The target is the cupin domain-containing protein WbuC, a cupin fold metalloprotein from Gammaproteobacteria.

Target sequence: MIKLDENFYQALLADAELSCRKRAHKNLHKSPNEPVQRLCIALKRGTYVRPHQHLQANKWELIMALKGAVELVIFDDQGAVLQKIRLAPDGPTSAVELEPGSWHTLAPVTRDAVIFEVKEGPYTPAQSSDFAEWAPPEGDKTVEHFLQWLGDATVGDRFTQNH

Starting nanobody, numbered sequentially along the chain: EVQLVESGGGLVKPGGSLRLSCAASGRIDDDYALAWFRQAPGKEREFVSAILRVNYTHYADSVKGRFTISRDNAKNSLYLQMNSLRAEDTAVYYCAAVNDWGGVGLPEGYDYWGQGTLVTVSS

Folding the sequences together gives this model.
Amino acid sequence: MIKLDENFYQALLADAELSCRKRAHKNLHKSPNEPVQRLCIALKRGTYVRPHQHLQANKWELIMALKGAVELVIFDDQGAVLQKIRLAPDGPTSAVELEPGSWHTLAPVTRDAVIFEVKEGPYTPAQSSDFAEWAPPEGDKTVEHFLQWLGDATVGDRFTQNH
Amino acid sequence: EVQLVESGGGLVKPGGSLRLSCAASGRIDDDYALAWFRQAPGKEREFVSAILRVNYTHYADSVKGRFTISRDNAKNSLYLQMNSLRAEDTAVYYCAAVNDWGGVGLPEGYDYWGQGTLVTVSS
């Protein structure tokens, strides 16, 4: 039995604080070959999740907020914002199931956040084509500017990389 | 706080073998993805191999059949056995780690990096 309790969240958030990416993952499944992948992700303010998609046909992904709040941002294939959805355990929307191939990112809107993801397995390693060319790579000097833009962006906006 | 230290690099003739080691100074549990990347002069860092829990392994096409990744969780260590070395394998080799299995083939997916060990394949 694995309990997703306050001790679990605080341990994962502590790992996220030490991470240079300001996030940490914990898989509940035992093998990459399991048909149902289940994981917790702790996110701290300042983390950058590069906008990405899952190219495999019929691969669904459920995202659920367990602690704090995150903003899920959906883009078209050219990087225009289509939708922003706040996820929080006590909010109007606590979870979203994404269609396969949706370009998306998420960012914490609280200091600390914990999400739960359920995805169709087996695990497939990410490829460079899974990440948005219109968004900076992780570690790039323009990431801070992208995060500020993302917070302010509205439907139809696109990030400009001329910095 | 995970620190990674590579060793085992050196000069080797084409067709030769080397074994790289990576020692971790922090706790690496079974949920960590561990990987080798390499960077030739003037080129971007490229994926070589990764190993996940229960010996689930991935290899770049250029090294499949020649390189073997392994881990020893009791010794908190990662290894890369490199056989049939070629001049194009010349690079600085980096050990990397992350507590998650996503993004395993991309450098952006790793939190912890070693300082690198040089492998030179030359006559």

All structures and binding effects described here come from computation, not from experiment.

## Mutant 1: D29E and D100T

Combining D29E in the binder's CDR1 with D100T in CDR3 gives a predicted loss against the starting design, our first reference. Binder Asp29 has no stable contact, but Asp100 forms a salt bridge with target Arg21 and a hydrogen bond with target His25. Threonine lacks the charge for that bridge, a plausible cause, although the mutant cannot be placed reliably on the target.

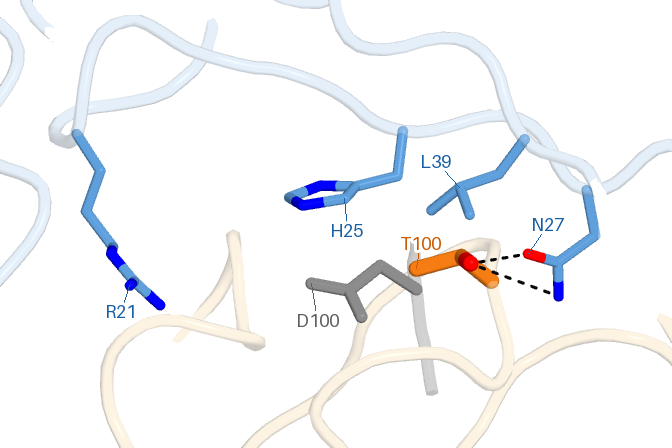
D100T beside target Arg21 and His25, with the old side chain gray, the new one orange and target residues blue. Throughout, dashed lines are the polar contacts of just the one model drawn; the discussion ignores those that don't recur across predictions.

## Mutant 2: D31S and W101F

With D31S in CDR1 and W101F in CDR3, computed binding goes down. In the reference, binder Asp31 pairs with target Lys26, while Trp101 lies against target Asn27, His29, Ser31 and Pro32. The mutant's pose is uncertain, but serine gives up a charge and phenylalanine offers less ring surface, so either could contribute.

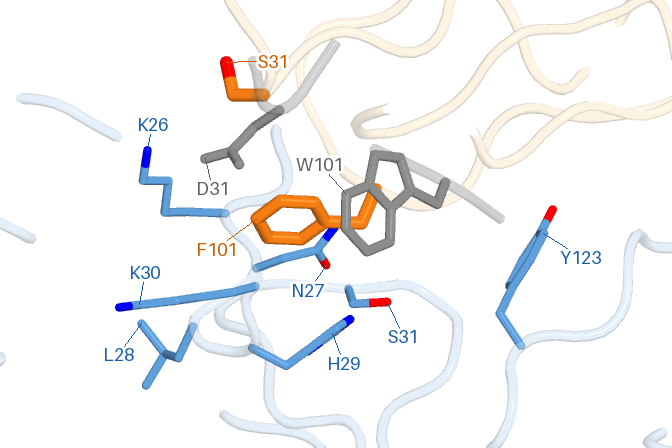
W101F and D31S laid onto the reference pose, near target Lys26, Asn27, His29 and Tyr123.

## Mutant 3: H58L and N99T

H58L in CDR2 and N99T in CDR3 bring a large predicted gain. Leu58 touches target Pro125, as histidine does. Thr99 keeps a hydrogen bond to the backbone of target His25 and now also rests against that residue, while its own backbone switches partners from His25 to target Asn27. Nearby, binder Asp31 gains hydrogen bonds to Asn27, and binder Asp29 takes over the salt bridge with target Lys26.

The branched threonine may seat the loop better along this target strand, though the two mutations are not tested separately. Both enter the new reference.

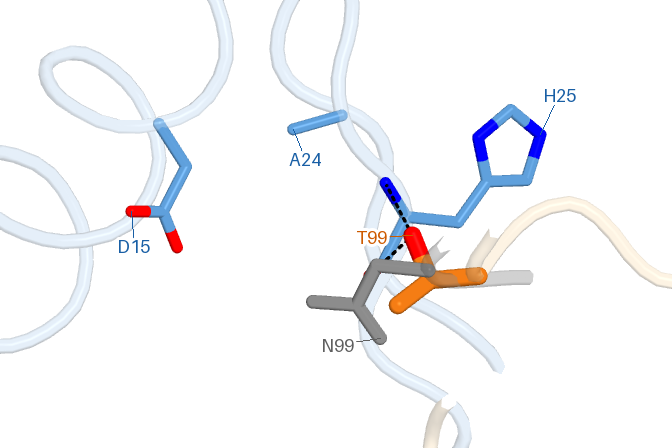
N99T with target Asp15, Ala24 and His25.

## Mutant 4: Y56F and G102W

Y56F in CDR2 and G102W in CDR3 leave computed binding about the same. Phe56 retains the tyrosine's contacts with target Pro32, Asn33 and Tyr123. Trp102 keeps glycine's backbone hydrogen bond with target Ala126 and spreads across a patch that includes His52, His54 and Phe131. The contacts do not explain why this added surface brings no net benefit, and neither mutation is kept.

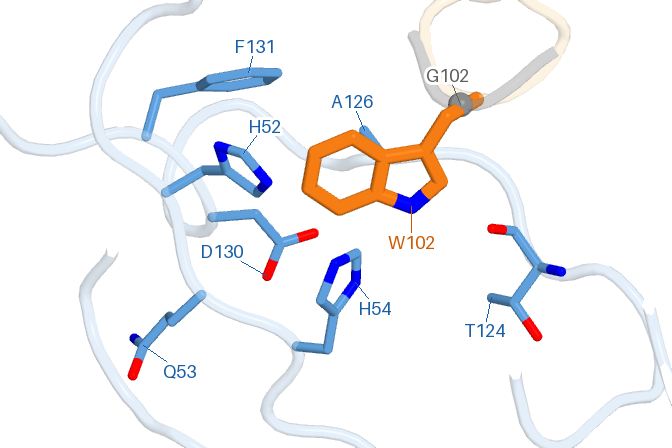
G102W with target His52, His54, Ala126 and Phe131.

## Mutant 5: R53S and W101N

Together, R53S in CDR2 and W101N in CDR3 are predicted to destabilize the complex severely. Binder Arg53 donates hydrogen bonds to the target backbone at Asn27 and His29, and Trp101 covers those same residues along with Pro32 and Tyr123. No dependable pose emerges for the mutant. Its short polar side chains probably supply neither the reach of arginine nor the broad face of tryptophan.

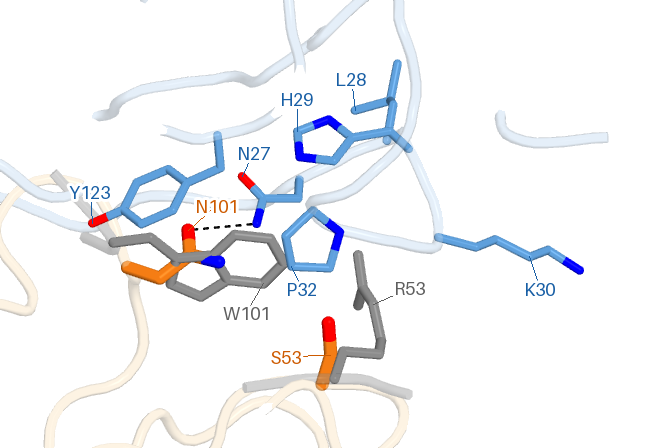
W101N and R53S with target Asn27, His29, Lys30, Pro32 and Tyr123.

## Mutant 6: G102V and E108K

The CDR3 pair G102V and E108K scores far below the reference. Binder Gly102 bonds to the backbone of target Ala126, and Glu108 touches target Glu138, but their replacements cannot be located with confidence. Since tryptophan fits at position 102, size alone is an unlikely explanation. Valine's branching near the backbone may strain the loop, or the charge reversal may be responsible.

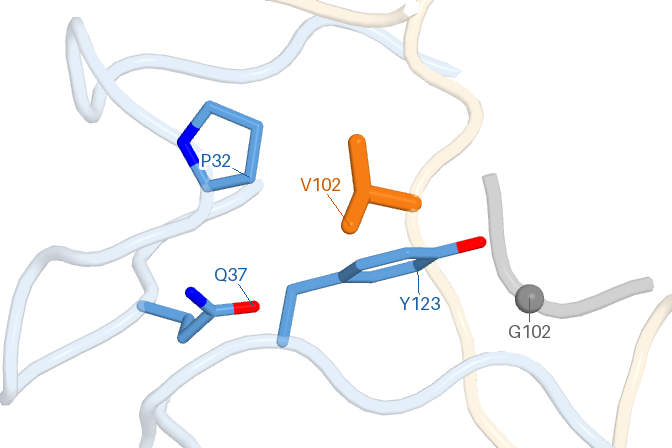
G102V laid onto the reference pose, with target Pro32, Gln37 and Tyr123.

## Mutant 7: D31E and T99R

D31E in CDR1 with T99R in CDR3 produces a large predicted loss. Glu31 forms a salt bridge with target Lys26 but gives up the hydrogen bonds to target Asn27. Arg99 only grazes target Asp15 and His25, losing threonine's bonds to the strand. Binder Asp100 picks up bonds to Asn27, evidently without making up the difference. The longer side chains seem poorly suited to so close an approach.

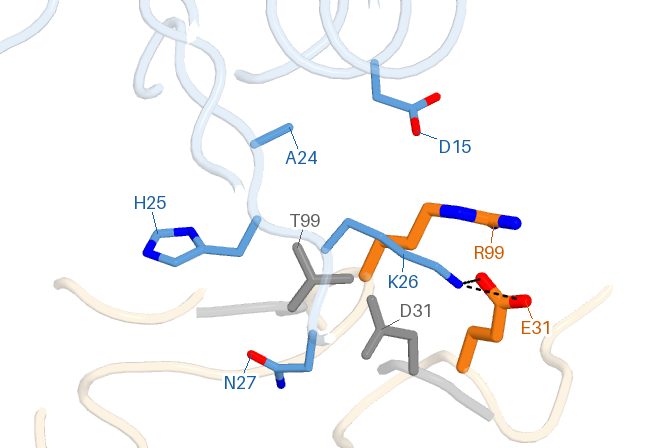
T99R and D31E with target Asp15, His25, Lys26 and Asn27.

## Mutant 8: R27K and W101V

When R27K in CDR1 accompanies W101V in CDR3, computed binding falls sharply. Binder Arg27 forms a salt bridge with target Asp15, which lysine could in principle preserve. Valine, however, is too small to span target Asn27, His29, Pro32 and Tyr123 as tryptophan does. W101V is thus the likelier cause, although there is no reliable pose to support that inference.

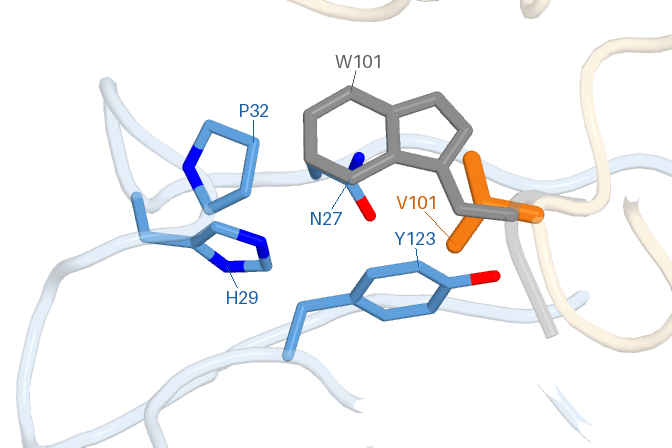
W101V with target Asn27, His29, Pro32 and Tyr123.

## Mutant 9: L58W and V104A

L58W in CDR2 and V104A in CDR3 are predicted to destabilize the complex strongly. Trp58 adds target Tyr123 to leucine's contact with Pro125, while binder position 104 only skims the target before and after. Farther away, CDR1 loses its salt bridges to target Asp15 and Lys26. The bulky ring may shift the whole binder, buying a local contact at the expense of distant ones.

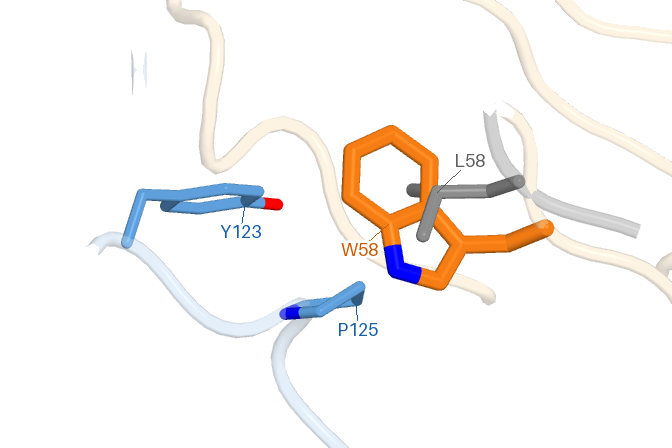
L58W with target Tyr123 and Pro125.

## Mutant 10: D111E and Y112V

At the end of CDR3, D111E and Y112V score below the reference. Binder Asp111 makes a hydrogen bond to target Ser19 and a salt bridge with Arg21, whereas Glu111 merely leans on Arg21. Val112 loses tyrosine's faint contact with target Leu18 and Ser19. Conserving a charge evidently need not conserve the geometry of its interactions.

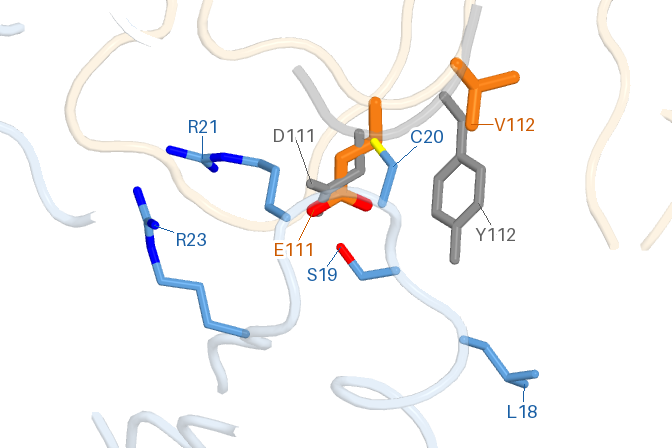
D111E and Y112V with target Leu18, Ser19 and Arg21.

## Mutant 11: D31N and G102W

With D31N in CDR1 and G102W in CDR3, computed binding goes up. Asn31 keeps the bonds to target Asn27 and adds one to the backbone of target His25, as an amide can donate hydrogen bonds where a carboxylate cannot. Trp102 again covers target His52, His54, Pro125, Ala126, Asp130 and Phe131, and bonds to the backbone of Thr124.

G102W gives no net change alongside Y56F, so either Asn31 supplies the gain here or Phe56 masks it there. Both D31N and G102W join the reference.

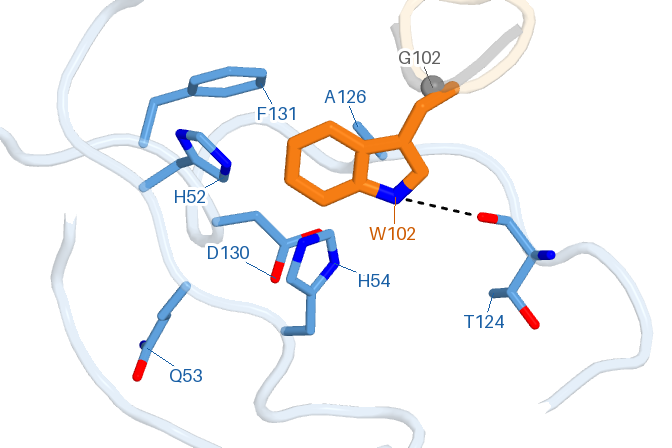
G102W with target His52, His54, Thr124, Asp130 and Phe131.

## Mutant 12: D29E and W101S

D29E in CDR1 plus W101S in CDR3 yields a predicted loss. Either acid at binder position 29 only brushes target Lys26. Ser101 retains the backbone hydrogen bond to target Tyr123 but none of the ring's packing, and binder Asn31 and Thr99 each lose a bond to target Asn27. This suggests that Trp101 also steadies its neighbours.

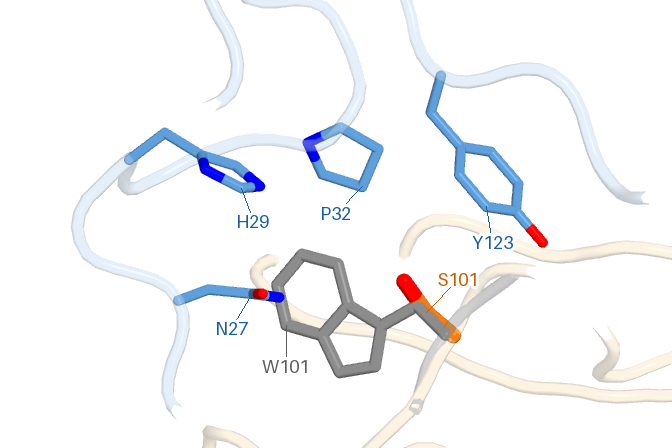
W101S with target Asn27, His29, Pro32 and Tyr123.

## Mutant 13: T99H and D100N

The adjacent CDR3 mutations T99H and D100N score far below the reference. Binder Thr99 bonds to target His25 and Asn27, and Asp100 pairs with target Arg21. The mutant's binding mode is unresolved, but histidine may crowd the strand, and neutral asparagine cannot form the salt bridge.

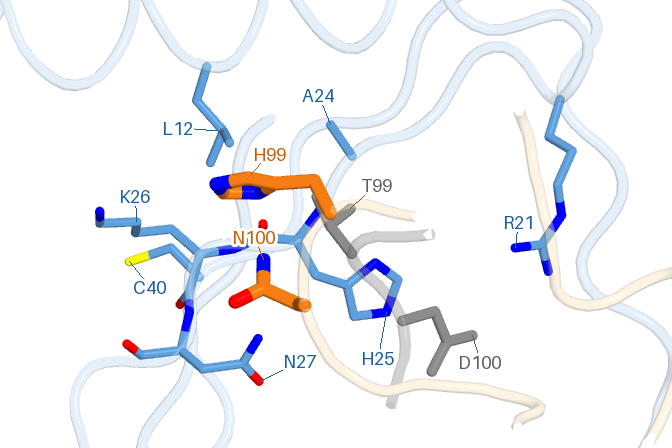
D100N and T99H laid onto the reference pose, near target Arg21, His25 and Asn27.

## Mutant 14: V98T and G105L

V98T and G105L, both in CDR3, are predicted to stabilize the complex. Thr98, like valine, hardly reaches target Arg21. Leu105 settles against target Pro125, where glycine offers no lasting contact, and binder Leu58 leaves that proline. Target Arg21 loses its bridge to binder Asp111 but gains packing with Asp100 and a bond to the backbone of Glu108. The nonpolar contact of Leu105 is a plausible, though unisolated, source of the gain. Both mutations are carried forward.

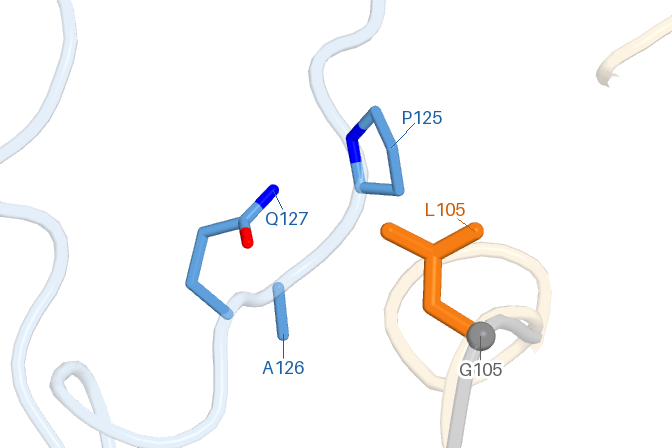
G105L with target Pro125, Ala126 and Gln127.

## Mutant 15: V54G and L106Y

V54G in CDR2 and L106Y in CDR3 score about level with the reference. Tyr106 keeps leucine's contact with target Phe131 and adds hydrogen bonds to the target backbone at Ala126 and Ser128. However, Gly54 loses valine's contact with target Ser31, and Trp102 loses its bond to target Thr124. These changes may cancel, and the reference stands.

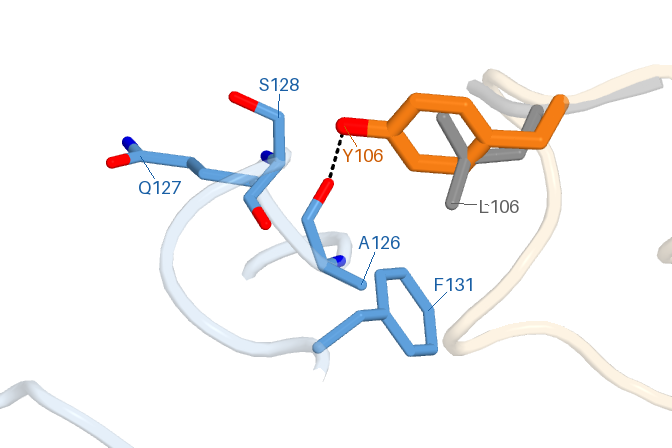
L106Y with target Ala126, Gln127, Ser128 and Phe131.

## The resulting design

Mutant 14 ranks highest, with computed binding far above that of the start. It carries D31N, H58L, V98T, N99T, G102W and G105L.

Final sequence: EVQLVESGGGLVKPGGSLRLSCAASGRIDDNYALAWFRQAPGKEREFVSAILRVNYTLYADSVKGRFTISRDNAKNSLYLQMNSLRAEDTAVYYCAATTDWWGVLLPEGYDYWGQGTLVTVSS

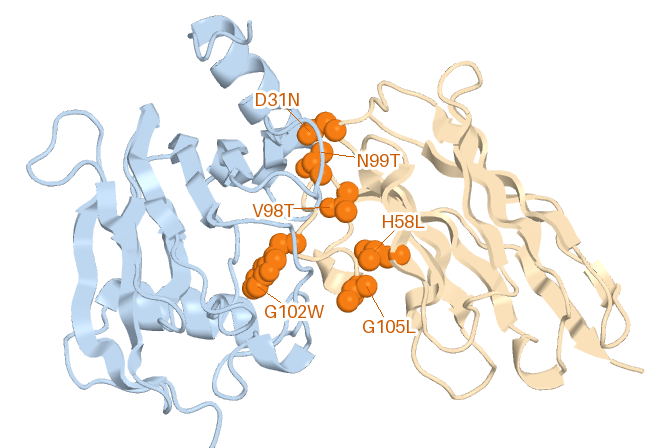
The final complex, with the target pale blue, the binder pale orange and side chains that differ from the start as orange spheres.

Because the mutations come in pairs, preferences at single positions remain inferences. Along the target strand from His25 to Asn27, the predictions favor compact hydrogen-bonding residues, binder Asn31 and Thr99. Beside them, they favor binder Asp100 to pair with target Arg21, and Asp111 to bond with target Ser19.

On the target's loops, the favored binder places Trp101 against His29, Pro32 and Tyr123, supported by Leu52, Tyr56 and the long donor Arg53 of CDR2. Binder Trp102, Leu105 and Leu106 provide aromatic and nonpolar cover around target Pro125 and Phe131.

The predictions argue against shrinking binder Trp101, neutralizing Asp100, placing bulky residues at 58 or 99, lengthening the acid at 31 or 111, and combining Val102 with Lys108. They tend to favor added surface only when the existing hydrogen bonds and packing are largely preserved.